Researcher: The target is a pyridoxamine 5'-phosphate oxidase family protein from Gemmatimonadota, possibly just one domain of it. The binder is a nanobody, numbered sequentially rather than by an antibody scheme.

Target sequence: MATPRPVFRELSTDECITLLHRHNVGRMAISHRDRIELVPIHYVYDDGWLYGRTAVGTKIEMVSHNRWVAFEVDEVRDVFDWASVVVKGGLYLLRKDGSAQEKAVYDKGVSLVRTIIPEALTPDDPVPERALLFRIHADELSGRAASPGS

Starting nanobody: EVQLQASGGGFVQPGGSLRLSCAASGYPISYLNVGWFRQAPGKEREFVSAIFRGPKDETYYADSVKGRFTISRDNSKNTVYLQMNSLRAEDTATYYCAPGAGYNGMRDPSRYKYWGQGTQVTVSS

A model of the two together, with the target as the first chain:
Amino acid sequence: MATPRPVFRELSTDECITLLHRHNVGRMAISHRDRIELVPIHYVYDDGWLYGRTAVGTKIEMVSHNRWVAFEVDEVRDVFDWASVVVKGGLYLLRKDGSAQEKAVYDKGVSLVRTIIPEALTPDDPVPERALLFRIHADELSGRAASPGS
Amino acid sequence: EVQLQASGGGFVQPGGSLRLSCAASGYPISYLNVGWFRQAPGKEREFVSAIFRGPKDETYYADSVKGRFTISRDNSKNTVYLQMNSLRAEDTATYYCAPGAGYNGMRDPSRYKYWGQGTQVTVSS
């Protein structure tokens, strides 16, 4: 008898959001002038936004010229047993000292990041150079999954 | 700083029910994934149940409690509940709740950093 064929499908929006909530490490793609940077990022998804932090450097310079990024999160169990979500949208730095609304968003971002890195932005921060908070708007969500045949 | 406090333990006969509470302070419970663990005397801490954030909360159970225990979240009370039905002597333990490890480590107590006080559940005739 032939081996059952694997099944490939698109994820619903709710399934994409479920995957984004399950995990806290993804891969962010940033482009500028025919160059692409792909970097692992700690993140927390909440209500249409991915919150994260980064260091001052090349990534921030590239974003100042092109804020449109892609972000990917996955679960991989086996070659035909996986799910992947791609988020596309604009990346925005969060301002501690802006308007009241901007400060509220910054404070929320700090709280969310601290759910996975409690010492973030404290004297005990394990990665103190990553002092710039950002969020990515999930303008586009798309997901795919593979599952084994029956 | 996230602090979760487990409560609601007690003495119950086999077949009885209890509801445990895991109340959050310092953060909205809606920001957290929450795991329940238990530890019987002389045994290691073992996974019982977890609830993950999502469009619908995603719930997970150890095989030994599936069908008997139900985890839920009430954001208005800033609390996660563990409803324990059809209790057995083997469910006797101190029960703990802790703020979330990631999906891949939800069953591993070493992946949780902040443990509150436990609450004792004793199932005995």

Where does it sit?

Modeller: Across two helical stretches of the target, around His21 and Ser111, plus nearby loops and a strand carrying Tyr45 and Asp46. Every structure and effect here is computed by comparing predicted interfaces, not measured.

Researcher: Would you expect the nanobody mutations Tyr27 to Phe, Gly54 to Leu and Tyr114 to Phe together to loosen its hold?

Modeller: Yes, the predicted hold loosens greatly, leaving no reliable pose. Beforehand, Tyr27 in CDR1 rests on the target's Ser111 and Thr115, Gly54 in CDR2 grazes its His21, and Tyr114 in CDR3 lies against its Pro118. The mutant loses two hydroxyls and gains bulk at a glycine, but these effects can't be separated.

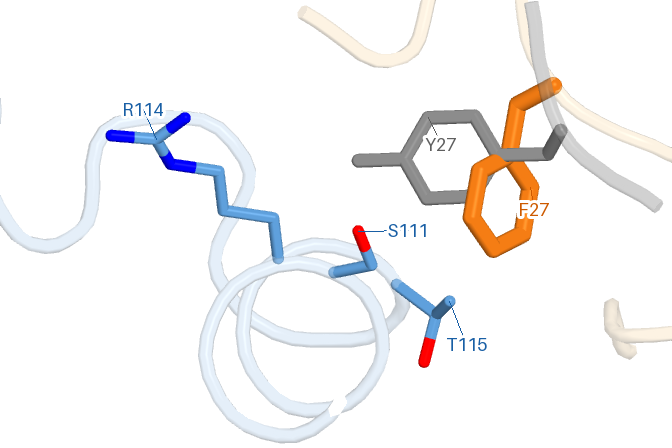
Tyr27 to Phe near Ser111, Arg114 and Thr115, with the old side chain gray, the new one orange and target residues blue. Throughout, dashed lines are the polar contacts of just the one model drawn; the text follows the consensus of the predictions, so the two can differ.

Researcher: Do Tyr31 to Thr, Gly102 to Pro and Tyr114 to Lys strengthen or weaken the complex?

Modeller: They weaken it severely in the prediction, and its arrangement becomes uncertain. The mutant gives up two rings, CDR1's Tyr31 on the target's Ser111 and Leu112, and Tyr114 on its Pro118. Proline also restricts CDR3 where Gly102 brushes the target's Arg22. Any of these could contribute.

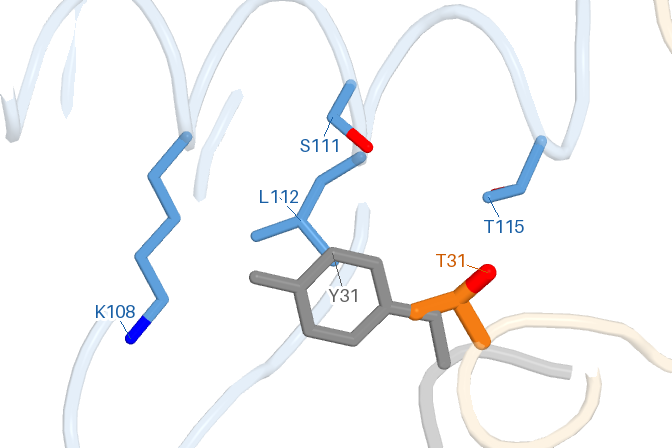
Tyr31 to Thr beside the target's Lys108, Ser111, Leu112 and Thr115.

Researcher: Would swapping the working design for a Tyr31 to Met mutant improve our hit?

Modeller: No, it's a predicted setback. Methionine still meets the target's Ser111 and Leu112, though a flexible chain may fit them less well than a flat ring. CDR2 shifts too: Arg53 moves its packing from the target's His21 to Asp46, and Pro55 from the target's Asp14 to His21.

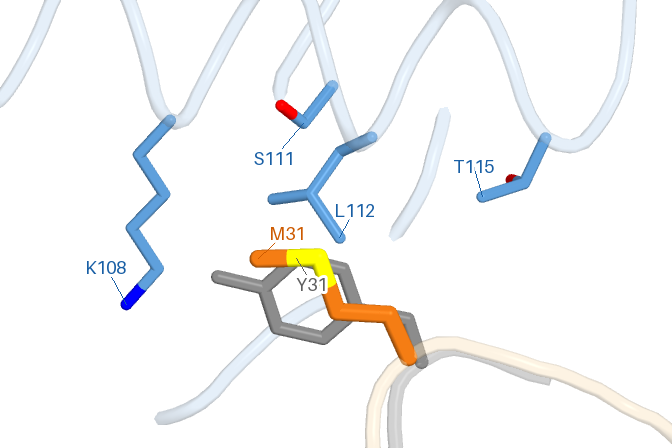
Tyr31 to Met beside the target's Lys108, Ser111, Leu112 and Thr115.

Researcher: How do Arg53 to Ser and Asn104 to Ser alter the interaction?

Modeller: The modelled interaction is greatly diminished, with no trustworthy placement. Arg53 forms a salt bridge with the target's Asp46 and hydrogen bonds to its His21 and Tyr45 backbone. Serine lacks the charge and reach for that. Asn104 in CDR3 only skims the target's His23, so I suspect the arginine, but neither mutation is tested alone.

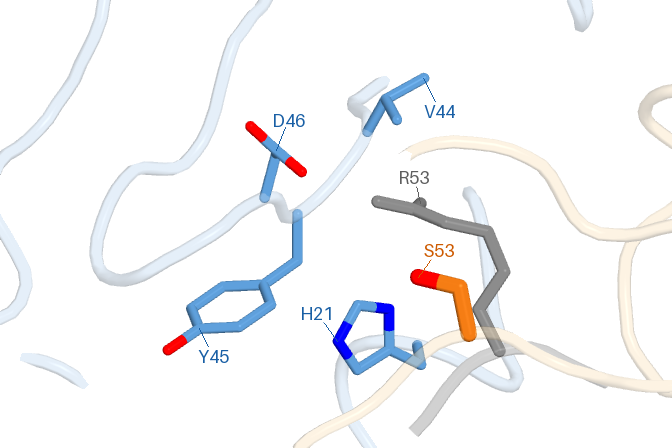
Arg53 to Ser near the target's His21, Val44, Tyr45 and Asp46.

Researcher: Good or bad for binding: Tyr114 to Gly?

Modeller: Bad, as predicted. Tyrosine covers the target's Pro118, while glycine makes no lasting contact. Aromatic rings stack well against proline, so that lost packing is the likely cost. The starting nanobody remains the working design.

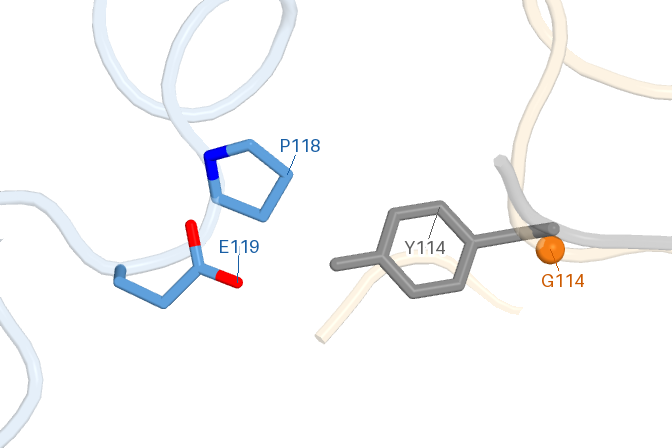
Tyr114 to Gly near the target's Pro118 and Glu119.

Researcher: Should Gly54 to Asp, Pro55 to Asp and Gly102 to Val loosen the hold?

Modeller: Yes, sharply, and the prediction settles on no convincing pose. Pro55 originally sits against the target's Asp14 and Ile17, so two new carboxylates near that acidic and nonpolar patch might be unwelcome. Replacing both glycines could also strain the loops. The cause stays unresolved.

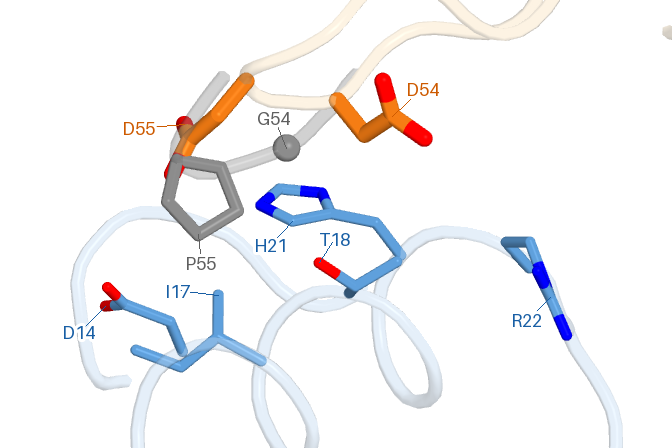
Pro55 to Asp and Gly54 to Asp near the target's Asp14, Ile17, Thr18, His21 and Arg22.

Researcher: Does Gly102 to Asn strengthen or weaken the complex?

Modeller: It strengthens the predicted complex, and this mutant becomes the working design. Position 102 trades a faint touch on the target's Arg22 for one on its Asn24. Pro55 gains packing on the target's Thr18, while Arg53 loses its hydrogen bond to the target's His21. These small changes don't clearly explain the gain.

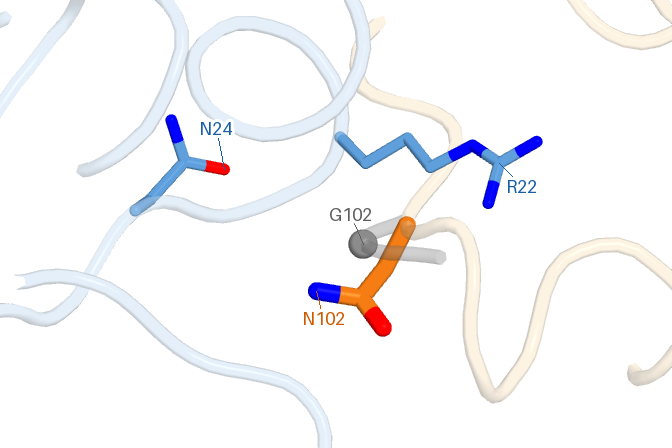
Gly102 to Asn near the target's Arg22 and Asn24.

Researcher: Would switching to a Tyr27 to Leu mutant improve our hit?

Modeller: No, it's predicted to be a lateral change, so Tyr27 stays. In the working design it packs against the target's Ser111 and Thr115 and hydrogen bonds to the Ser111 backbone, whereas leucine just reaches Thr115. Arg53 regains its bond to the target's His21, and Pro55 leaves the target's Thr18. The tyrosine's contacts appear dispensable.

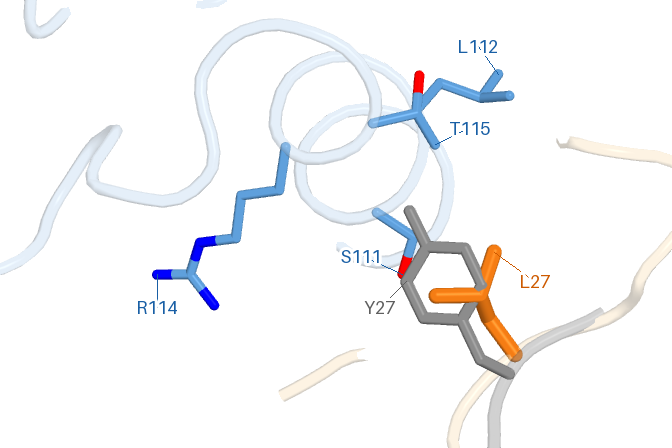
Tyr27 to Leu near the target's Ser111, Leu112, Arg114 and Thr115.

Researcher: What do Tyr27 to Val, Glu58 to Leu and Tyr103 to Lys do to the interaction?

Modeller: They diminish the computed interaction drastically, leaving no dependable pose. Besides shortening residue 27, they alter two partners of the target's Arg22. Glu58 in CDR2 forms a salt bridge with it and rests on the target's Thr18, while Tyr103 in CDR3 packs against it. Removing a negative charge and adding a positive one there could hurt, though this mutant isolates neither.

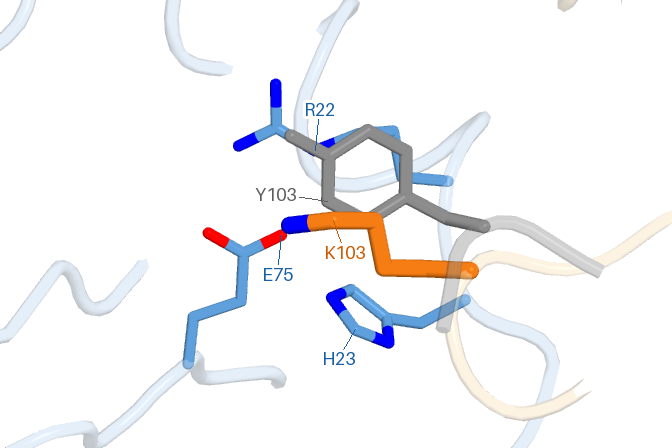
Tyr103 to Lys near the target's Arg22, His23 and Glu75.

Researcher: Is Ala101 to Val good or bad for binding?

Modeller: Neither, by the prediction, and it isn't kept. Neither side chain at this CDR3 position touches the target consistently. The nanobody's Asn33 and Arg53 gain hydrogen bonds to the target's His21, at its backbone in Asn33's case, and Pro55 loses the target's Thr18, with no clear net benefit.

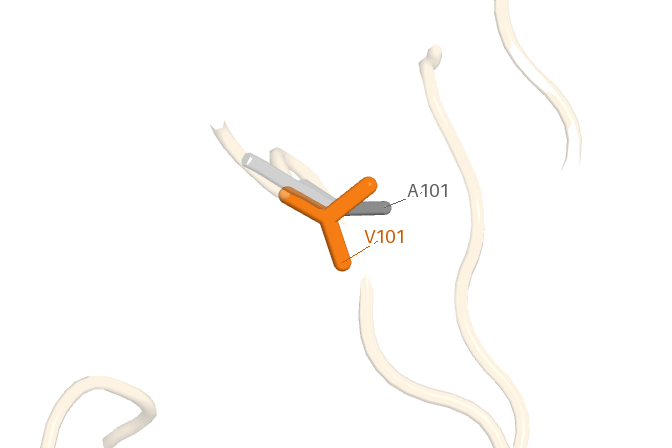
Ala101 to Val, with no target residue close enough to draw.

Researcher: Would you expect Tyr103 to Lys alone to loosen the hold?

Modeller: Yes, the predicted loss is large, again without a credible pose. So this mutation suffices to upset the interface. An aromatic ring can lie against the target's Arg22, whereas lysine offers no flat face and probably meets charge repulsion.

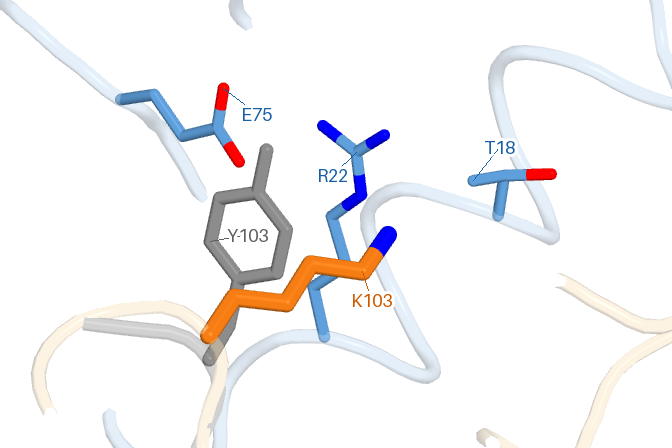
Tyr103 to Lys, laid onto the earlier design's pose, near the target's Thr18, Arg22 and Glu75.

Researcher: Does Pro55 to Arg make the complex stronger or weaker?

Modeller: Weaker, in the prediction. Proline packs on the target's Asp14, Ile17 and Thr18. Arginine keeps Ile17, drops Thr18 and forms a salt bridge with Asp14, while the nanobody's Arg53 recovers its bond to the target's His21. Those polar gains may not repay the loss of proline's compact fit and rigidity.

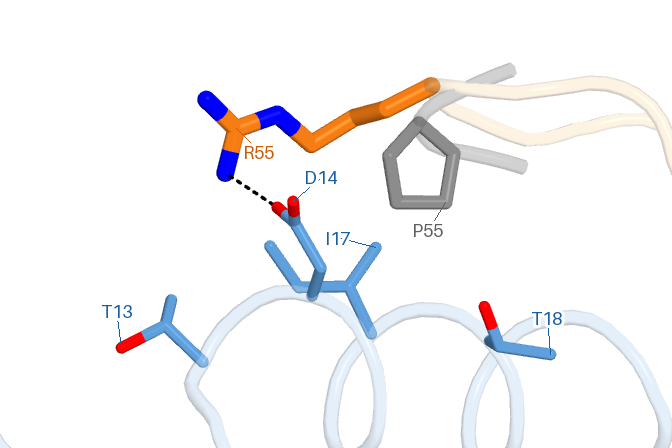
Pro55 to Arg near the target's Thr13, Asp14, Ile17 and Thr18.

Researcher: Would adopting Tyr27 to Met with Gly100 to Val improve our hit?

Modeller: Yes, it's a large predicted improvement, and both join Asn102 in the working design. Methionine keeps the packing on the target's Ser111 and Thr115 without tyrosine's hydrogen bond. Val100, like the glycine, has no stable target contact, yet the neighboring Ala101 backbone now hydrogen bonds to the target's Asn24. Asn33 and Arg53 gain bonds to the target's His21, and Pro55 loses its contact with the target's Thr18. Valine may steady CDR3, but the credit belongs to the pair.

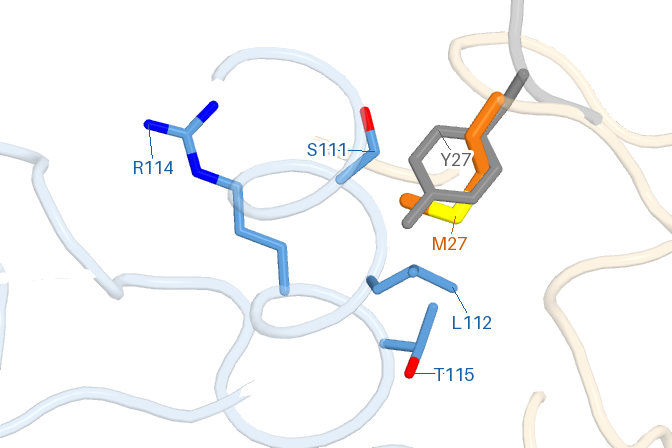
Tyr27 to Met near the target's Ser111, Leu112, Arg114 and Thr115.

Researcher: How does the interaction respond to Tyr31 to Lys with Pro55 to Trp?

Modeller: It is predicted to be much diminished. Tyr31 packs on the target's Lys108, Ser111 and Leu112; lysine instead forms a salt bridge with the target's Asp46 and sits near the like charge of Lys108. Tryptophan hydrogen bonds to the target's Asp14 but loses proline's contact with Ile17. Although Glu58 gains a salt bridge to the target's Arg22, the nanobody's Asn33, Arg53 and Tyr60 lose hydrogen bonds to the target's His21, Tyr45 and Arg22, respectively. Together the mutations seem to disturb the wider fit.

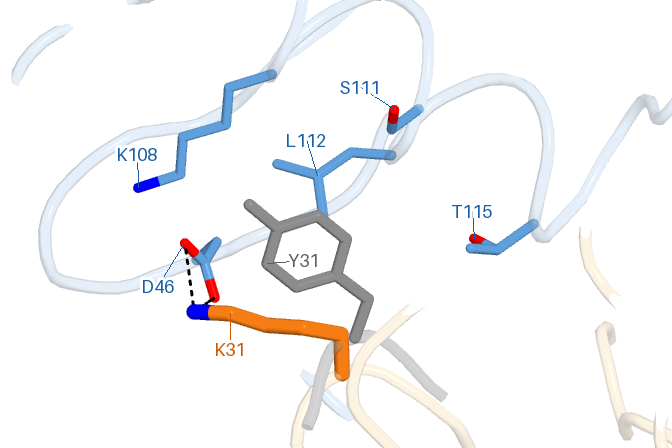
Tyr31 to Lys near the target's Asp46, Lys108, Ser111, Leu112 and Thr115.

Researcher: Good or bad for binding: Leu32 to Tyr, Asn102 to Gly and Tyr103 to His?

Modeller: Good, according to the prediction, and all three are kept. Tyr32 in CDR1 rests on the target's Thr115 as leucine does. Gly102 gives up the hydrogen bond that asparagine by now makes to the target's Asn24. His103 retains tyrosine's packing and backbone hydrogen bond with the target's Arg22, but loses its His23 and Glu75 contacts.

Elsewhere, Glu58 gains the salt bridge to the target's Arg22 and Tyr114 reaches the target's Glu119. Met27 leaves the target's Thr115, and Arg53 and Tyr60 lose their bonds to its His21 and Arg22. These trades don't single out a cause.

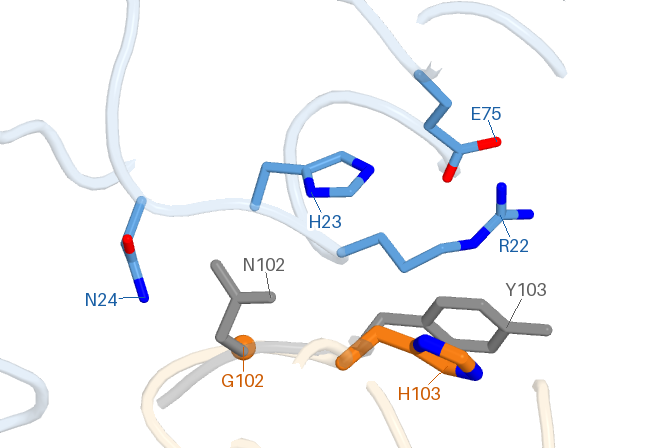
Tyr103 to His and Asn102 to Gly near the target's Arg22, His23, Asn24 and Glu75.

Researcher: Which design is best overall?

Modeller: That one, with a confidently modelled interface and far better predicted binding than the start. It carries Met27, Tyr32, Val100 and His103, with Gly102 restored.

Final nanobody: EVQLQASGGGFVQPGGSLRLSCAASGMPISYYNVGWFRQAPGKEREFVSAIFRGPKDETYYADSVKGRFTISRDNSKNTVYLQMNSLRAEDTATYYCAPVAGHNGMRDPSRYKYWGQGTQVTVSS

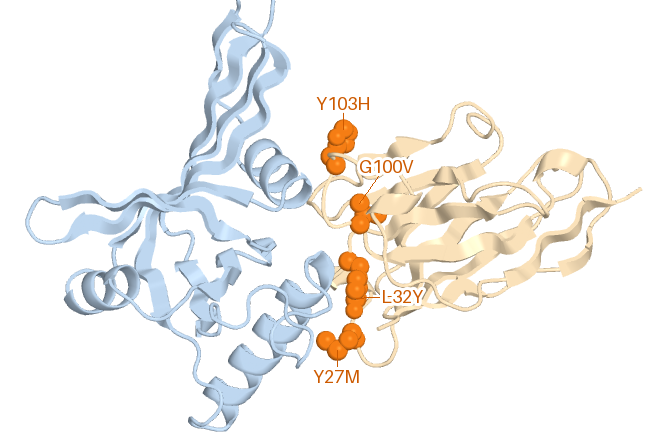
The whole final complex, target pale blue and nanobody pale orange, with side chains that differ from the start as orange spheres.

Researcher: What does this target want from a binder?

Modeller: The predictions favor rings at three binder positions: tyrosine at 31 against the target's Lys108, Ser111 and Leu112, tyrosine at 114 on its Pro118, and histidine or tyrosine at 103 along its Arg22. They also favor compact Pro55 against the target's Asp14 and Ile17. The best design keeps Arg53 paired with the target's Asp46 and Glu58 with its Arg22, though neither is tested alone. Position 27 needs no ring, and methionine there is favored together with Val100.

The predictions argue against lysine at 103, glycine at 114 and methionine at 31, and against trading close packing for a new salt bridge, as arginine at 55 does.